Side-chain changes at a nanobody interface with IscA

The nanobody covered a surface of the bacterial iron-binding protein IscA made up of the N-terminal tail, an edge of a β-sheet and a short neighbouring helix. All structures and binding effects described here are computational estimates that only experiments could confirm.

Target sequence: MQGTTLPVQITERAVARIKQLLARRGKPDAYLRIGVRAGGCSGLEYVMQPEDAPRPNDLQFEHEGLRILIDPKSARILQGTTIDYTGELIGSGFRFHNPNAKRQCGCGTSFSL

Starting nanobody: QVQLVESGGGLVQAGGSLRLSCAASGRTSSLQSMGWFRQAQGKEREFVATIILGLGTTYYTNSVKGRFTISRDDATNTVYLQMNSLKPEDTAIYYCAAALIIRSKRPGEEKYYDYWGQGTQVTVSS

A model of the two together, with the target as the first chain:
């Protein structure tokens, strides 16, 4: 635990980039959904997208000015995951690393436990 | 709105144990965390422990780690503080608190809690 209640670690540059993207969409106050779903090359796929409102049972966090929604199942799966922004021009530029994953796809967008 | 009612306080000798309860009623589905603060006479109110209701993760101030345990009964919307190995310096009014949003940093800041109980006295004699 990095002295924080948030299940994931989001780097300063990832926070800054997320805020830029929300502002460019005209939605600087939108919620940010962070989660997982079935899919991808390794069976689980990271989800990070804007949302207008919480869903029932969402965990709701405030972190560095971001309003973050994570469902409890995703929170348990993602515990300890680092989210960084590398600035690569190809793809989204975000990188996800889950230290508990047994396998991670070379593309960095999916993993398995 | 939400109402919080503490119970279980009392007088106990040093080394003893007490279990505090906090029953939440009203629109409790919006609560994200519940916790305990305490205030000794003449001192500022201080954080003791909190639990994230949807995840079960717990956080404690350093002086109570290993001695106090916060837990939740999902069926009754009740949060407990099991206090073991009590010391005279644990003497305080203990307040239950609940929050609508989980703050990622400094979760023990009093200002982040939206609802408060009236407190229950715990007195630890030597």

Residues are numbered sequentially along each chain, without an antibody numbering scheme. Each variant was built on and compared with the reference, the best design up to that point.

Variant 1. The change K105R lay in the binder's CDR3, where lysine formed a salt bridge with target E64. Predicted affinity increased greatly, and the variant became the reference. Arginine kept the bridge and also rested against target T4, suggesting that its longer, broader side chain could engage the tail as well.

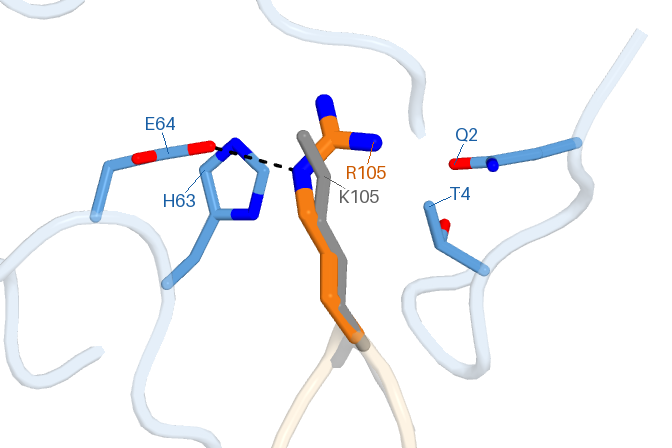
K105R near target T4, H63 and E64, with the old side chain gray, the new one orange and target residues blue. In every panel, a dashed line is a polar contact in that particular model; some don't hold up in repeat predictions, and the text doesn't count them.

Variant 2. L55F in CDR2 was combined with R105M. Leucine had nestled against target L59, A75 and R76, while arginine touched T4 and paired with E64. The variant underperformed badly in silico, yielding no reliable binding arrangement. Crowding by the ring or loss of the charge could have been responsible.

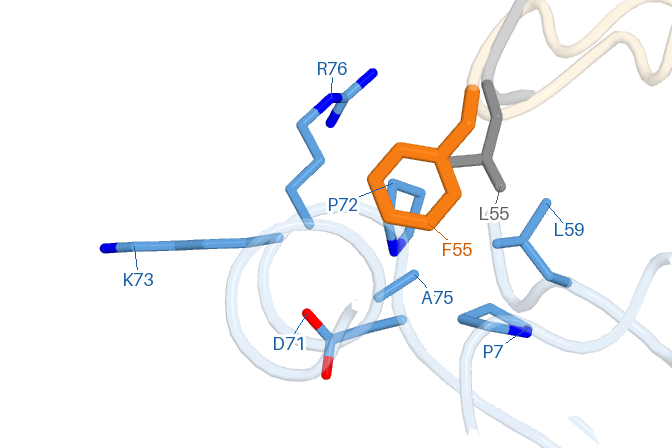
L55F overlaid on the earlier pose, near target L59, P72, A75 and R76.

Variant 3. G54A added a methyl group in CDR2, where glycine only grazed target L59, P72 and R76. Predicted affinity increased, and the change was kept. Alanine pressed against L59, and its backbone hydrogen-bonded to R76. It probably filled a small gap and may have steadied the loop.

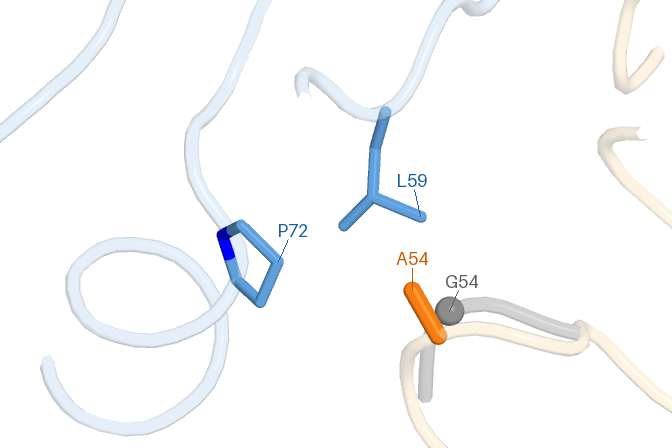
G54A beside target L59 and P72.

Variant 4. P107W replaced a CDR3 proline that lay against target T5. This variant outperformed the reference in silico and took its place. Tryptophan retained the T5 contact and hydrogen-bonded to the backbone of target G3. Binder I52 now reached T5 and S104 bonded to T4, although R105 left T4. A better-held tail plausibly explained the gain.

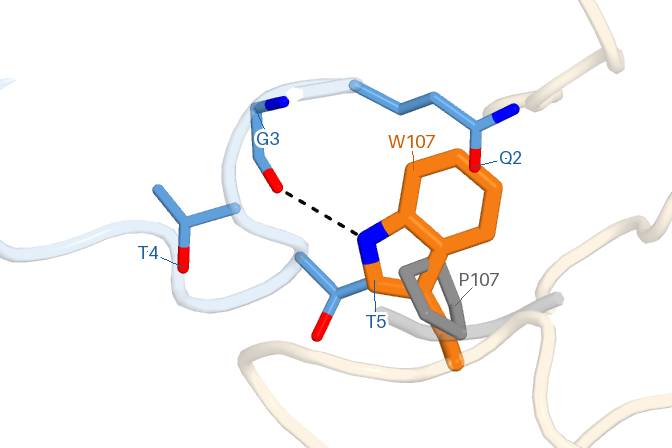
P107W beside target Q2, G3, T4 and T5.

Variant 5. Y59F in CDR2 accompanied R103S in CDR3. Tyrosine had touched target T5, while arginine bonded to T5 through its backbone and formed a salt bridge with E62. Predicted affinity was essentially unchanged, so the reference stood. Phenylalanine contacted T4 and T5, and serine kept the backbone bond while hydrogen-bonding to E62. Binder I101 gained target Q60, but L55 lost P72 and R76, so gains and losses may have cancelled.

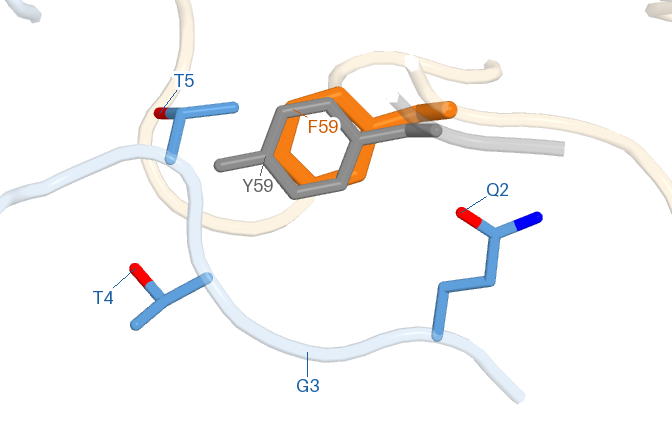
Y59F beside target Q2, G3, T4 and T5.

Variant 6. S104N enlarged a CDR3 serine whose hydrogen bonds linked target T4, T5, E62 and H63, joining tail to strand. A large decrease in predicted affinity followed. Asparagine made extensive contacts of its own, reaching target L6, but neighbouring binder R103 lost its bond to T5 and its bridge to E62. The larger residue probably disturbed a closely fitted loop.

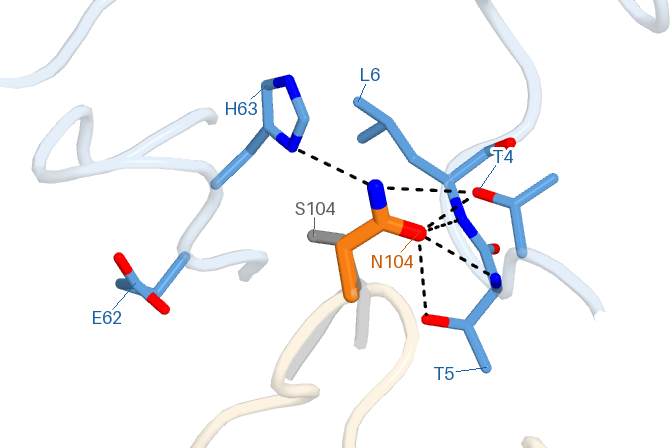
S104N among target T4, T5, L6, E62 and H63.

Variant 7. Q32R altered a CDR1 glutamine that hydrogen-bonded to the backbone of target D58 and Q60 and lay against L59 and Q60. The variant strongly underperformed in silico and could not be placed reliably. Glutamine's amide both donates and accepts hydrogen bonds, whereas arginine's longer side chain only donates, perhaps a poor match for this backbone.

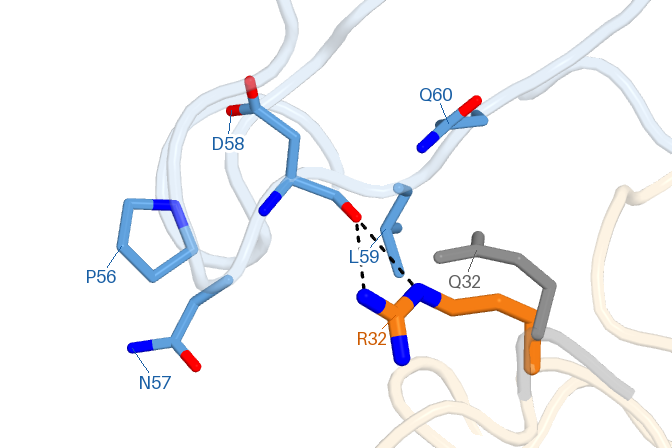
Q32R near target D58, L59 and Q60.

Variant 8. I102V and S104D were introduced together in CDR3. Isoleucine had contacted target T5 and F61 and paired backbones with Q60 and E62, while serine linked tail and strand. Predicted affinity decreased sharply, and the binding geometry was uncertain. Valine offers less nonpolar surface and aspartate would bring negative charge near target E62, but their effects could not be separated.

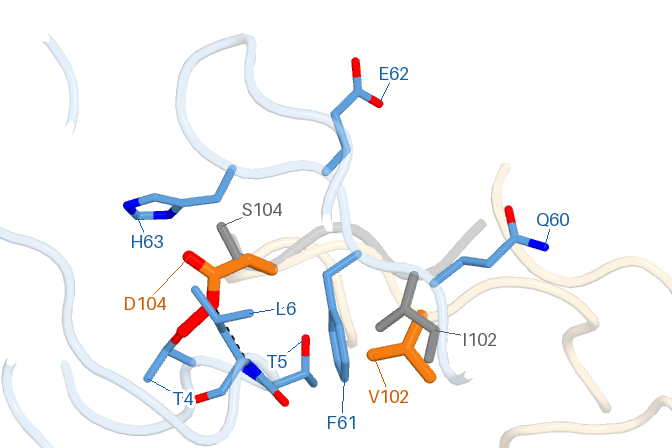
S104D and I102V near target T5, F61, E62 and H63.

Variant 9. Y59K was paired with E110S in CDR3. Tyrosine had leaned on target T5, and glutamate had no lasting target contact. The pair increased predicted affinity and was carried forward. Lysine kept T5 and hydrogen-bonded to the backbone of T4, while serine made no stable contact. Binder I52 gained target F61, and framework residues N62 and K65 bonded to target Q2. Either a firmer hold on the tail or removal of a negative charge facing an acidic target may have helped.

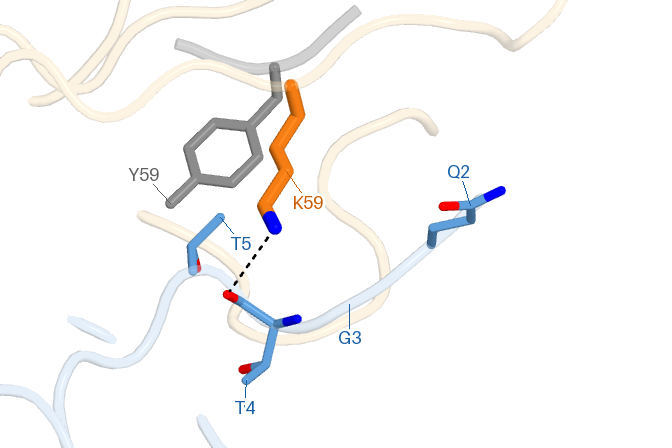
Y59K beside target Q2, G3, T4 and T5.

Variant 10. W107F shrank a ring system that by now covered target M1, Q2 and T5 and bonded to the G3 backbone. The two designs performed about equally in silico, and tryptophan stayed. Phenylalanine touched only T5, and binder I52 lost its own T5 contact. An aromatic ring on T5 may have been enough, with the tail's tip contributing little.

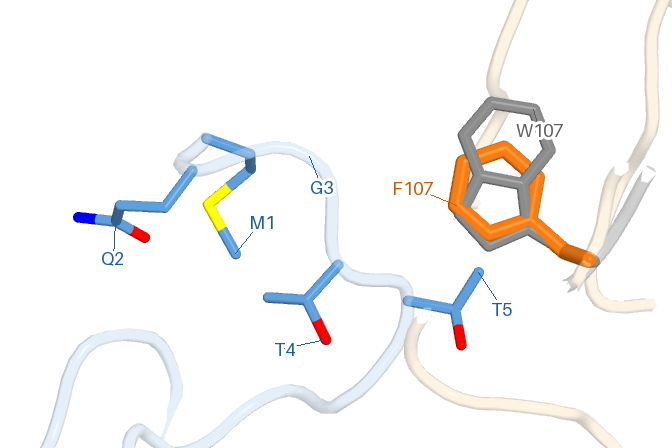
W107F beside target M1, Q2, G3 and T5.

Variant 11. R103E reversed the charge of the binder residue that bridged to target E62 and bonded to T5 through its backbone. Predicted affinity decreased steeply, and no dependable complex emerged. Since serine had been tolerated here alongside Y59F, repulsion from E62 was a likelier cause than loss of the bridge alone.

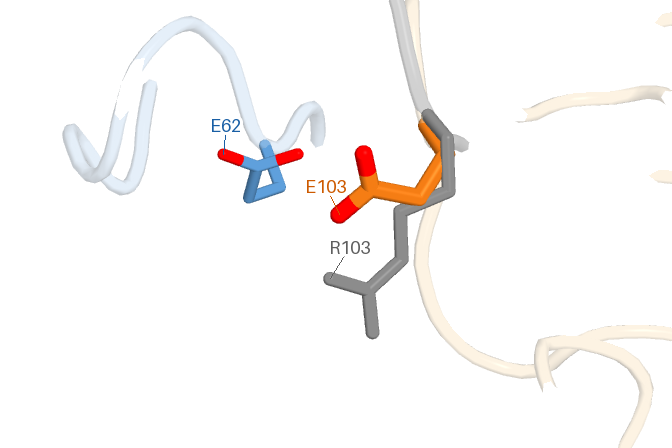
R103E overlaid on the earlier pose, beside target E62.

Variant 12. R105K restored the original lysine in place of the arginine paired with target E64. Predicted affinity held about level, and the reference was retained. Lysine only brushed T4, without bridging to E64, and the framework bonds to target Q2 disappeared. The contacts did not explain this tolerance, though arginine's early advantage may have faded as other residues engaged the tail.

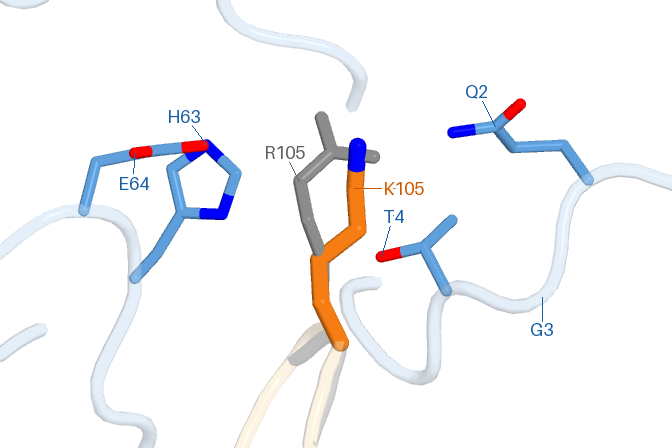
R105K near target T4, H63 and E64.

Variant 13. K59G removed the binder side chain that lay on target T5 and bonded to the T4 backbone. In silico, the variant underperformed by a wide margin. Glycine made no lasting contact, binder I52 lost target F61, and the framework released Q2. This position apparently needed a side chain large enough to support the tail, as tyrosine, phenylalanine and lysine were.

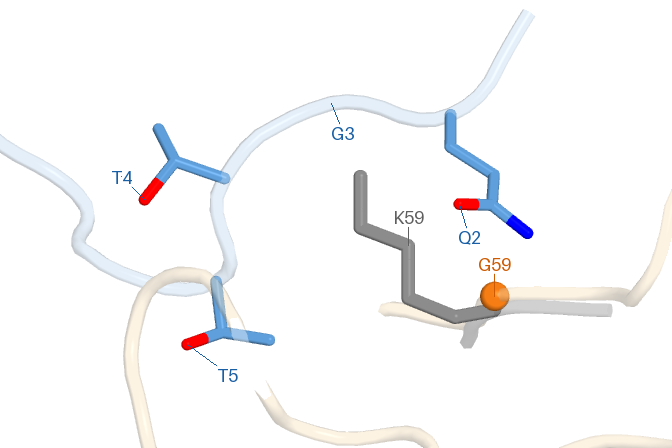
K59G beside target Q2, G3, T4 and T5.

Variant 14. L55E exchanged the binder leucine seated against target L59, A75 and R76 for an acid. The decrease in predicted affinity was large, with no convincing placement on the target. Despite the positive charge of R76, this patch probably called for nonpolar contact, making a carboxylate costly to bury.

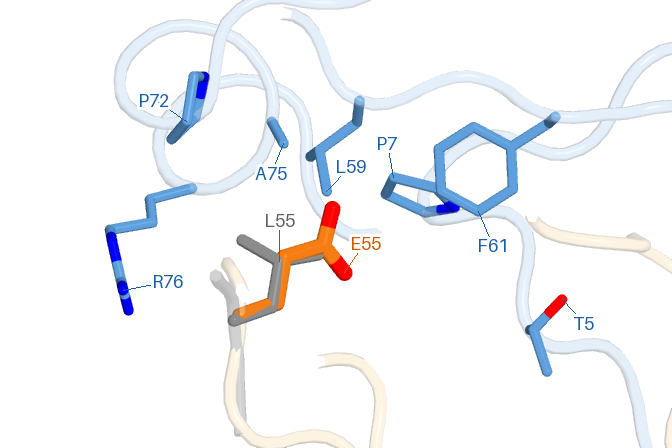
L55E overlaid on the earlier pose, near target L59, F61, A75 and R76.

Variant 15. I52V and L55T shortened two CDR2 side chains, the first touching target T5 and F61 and the second L59, A75 and R76. Together they greatly decreased predicted affinity. Valine held only T5, and threonine scarcely reached L59. Binder A54 lost its bond to R76, and the framework lost Q2. The smaller residues probably left the interface underfilled, although neither was tested alone.

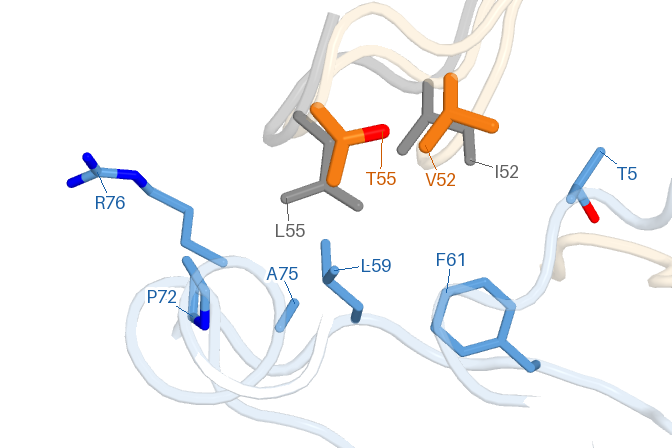
L55T and I52V near target T5, L59, F61, A75 and R76.

Variant 16. S104I put a branched nonpolar residue in place of the serine bonded to target T4, T5, E62 and H63. It underperformed severely in silico, leaving the complex poorly defined. Isoleucine lacks a hydroxyl and was probably too bulky for this polar junction.

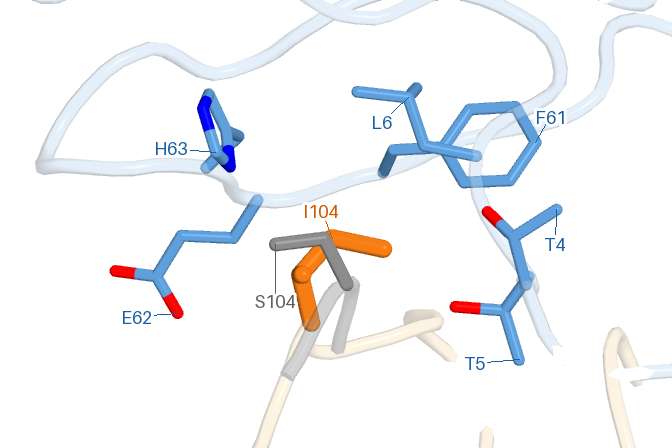
S104I among target T4, T5, E62 and H63.

Variant 17. S104G was combined with G108A, replacing the same bridging serine and a CDR3 glycine that only skimmed target M1. Predicted affinity decreased drastically, and no trustworthy arrangement was found. Loss of the hydroxyl would fit the other results at binder position 104, but alanine might also have strained the loop.

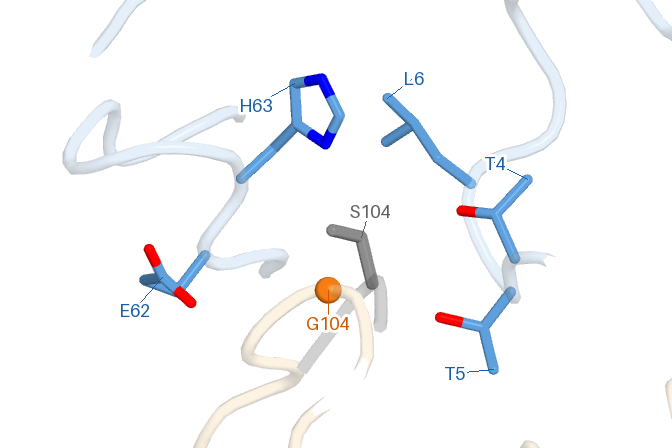
S104G overlaid on the earlier pose, near target T4, T5, E62 and H63.

The best design was variant 9, carrying K105R, G54A, P107W, Y59K and E110S. It far outperformed the starting nanobody in silico, and its interface was predicted with confidence.

Final nanobody: QVQLVESGGGLVQAGGSLRLSCAASGRTSSLQSMGWFRQAQGKEREFVATIILALGTTKYTNSVKGRFTISRDDATNTVYLQMNSLKPEDTAIYYCAAALIIRSRRWGESKYYDYWGQGTQVTVSS

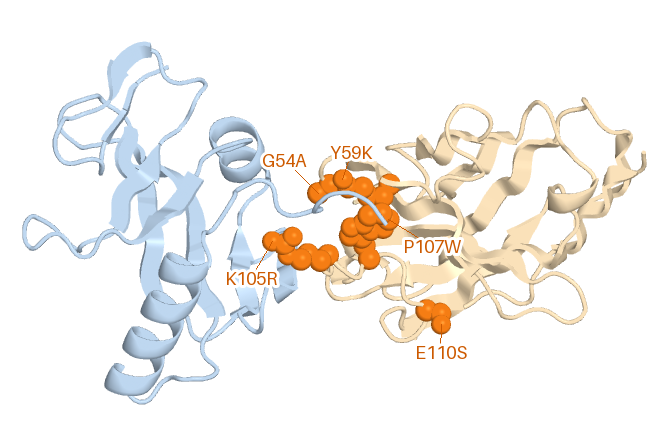
The final complex, with the target pale blue, the binder pale orange and side chains differing from the start shown as orange spheres.

Against IscA, the predictions favored a binder that held tail, strand and helix together. At the center, binder I102 and S104 paired backbones with the target strand at Q60 and E62, and the small hydroxyl side chain of S104 suited the junction with the tail. Glutamine at binder position 32 fitted the strand's beginning. The nonpolar surface around target L59, F61 and A75 favored alanine at binder position 54, leucine at 55 and the existing isoleucines at 52, 101 and 102. The tail favored a substantial side chain at 59, such as lysine, and an aromatic ring at 107. Arginines at 103 and 105 complemented target E62 and E64, although neither salt bridge appeared indispensable.

The predictions argued against acids at binder positions 55 and 103, arginine at 32, glycine at 59, shortening 52 and 55 together, and every replacement tried for S104.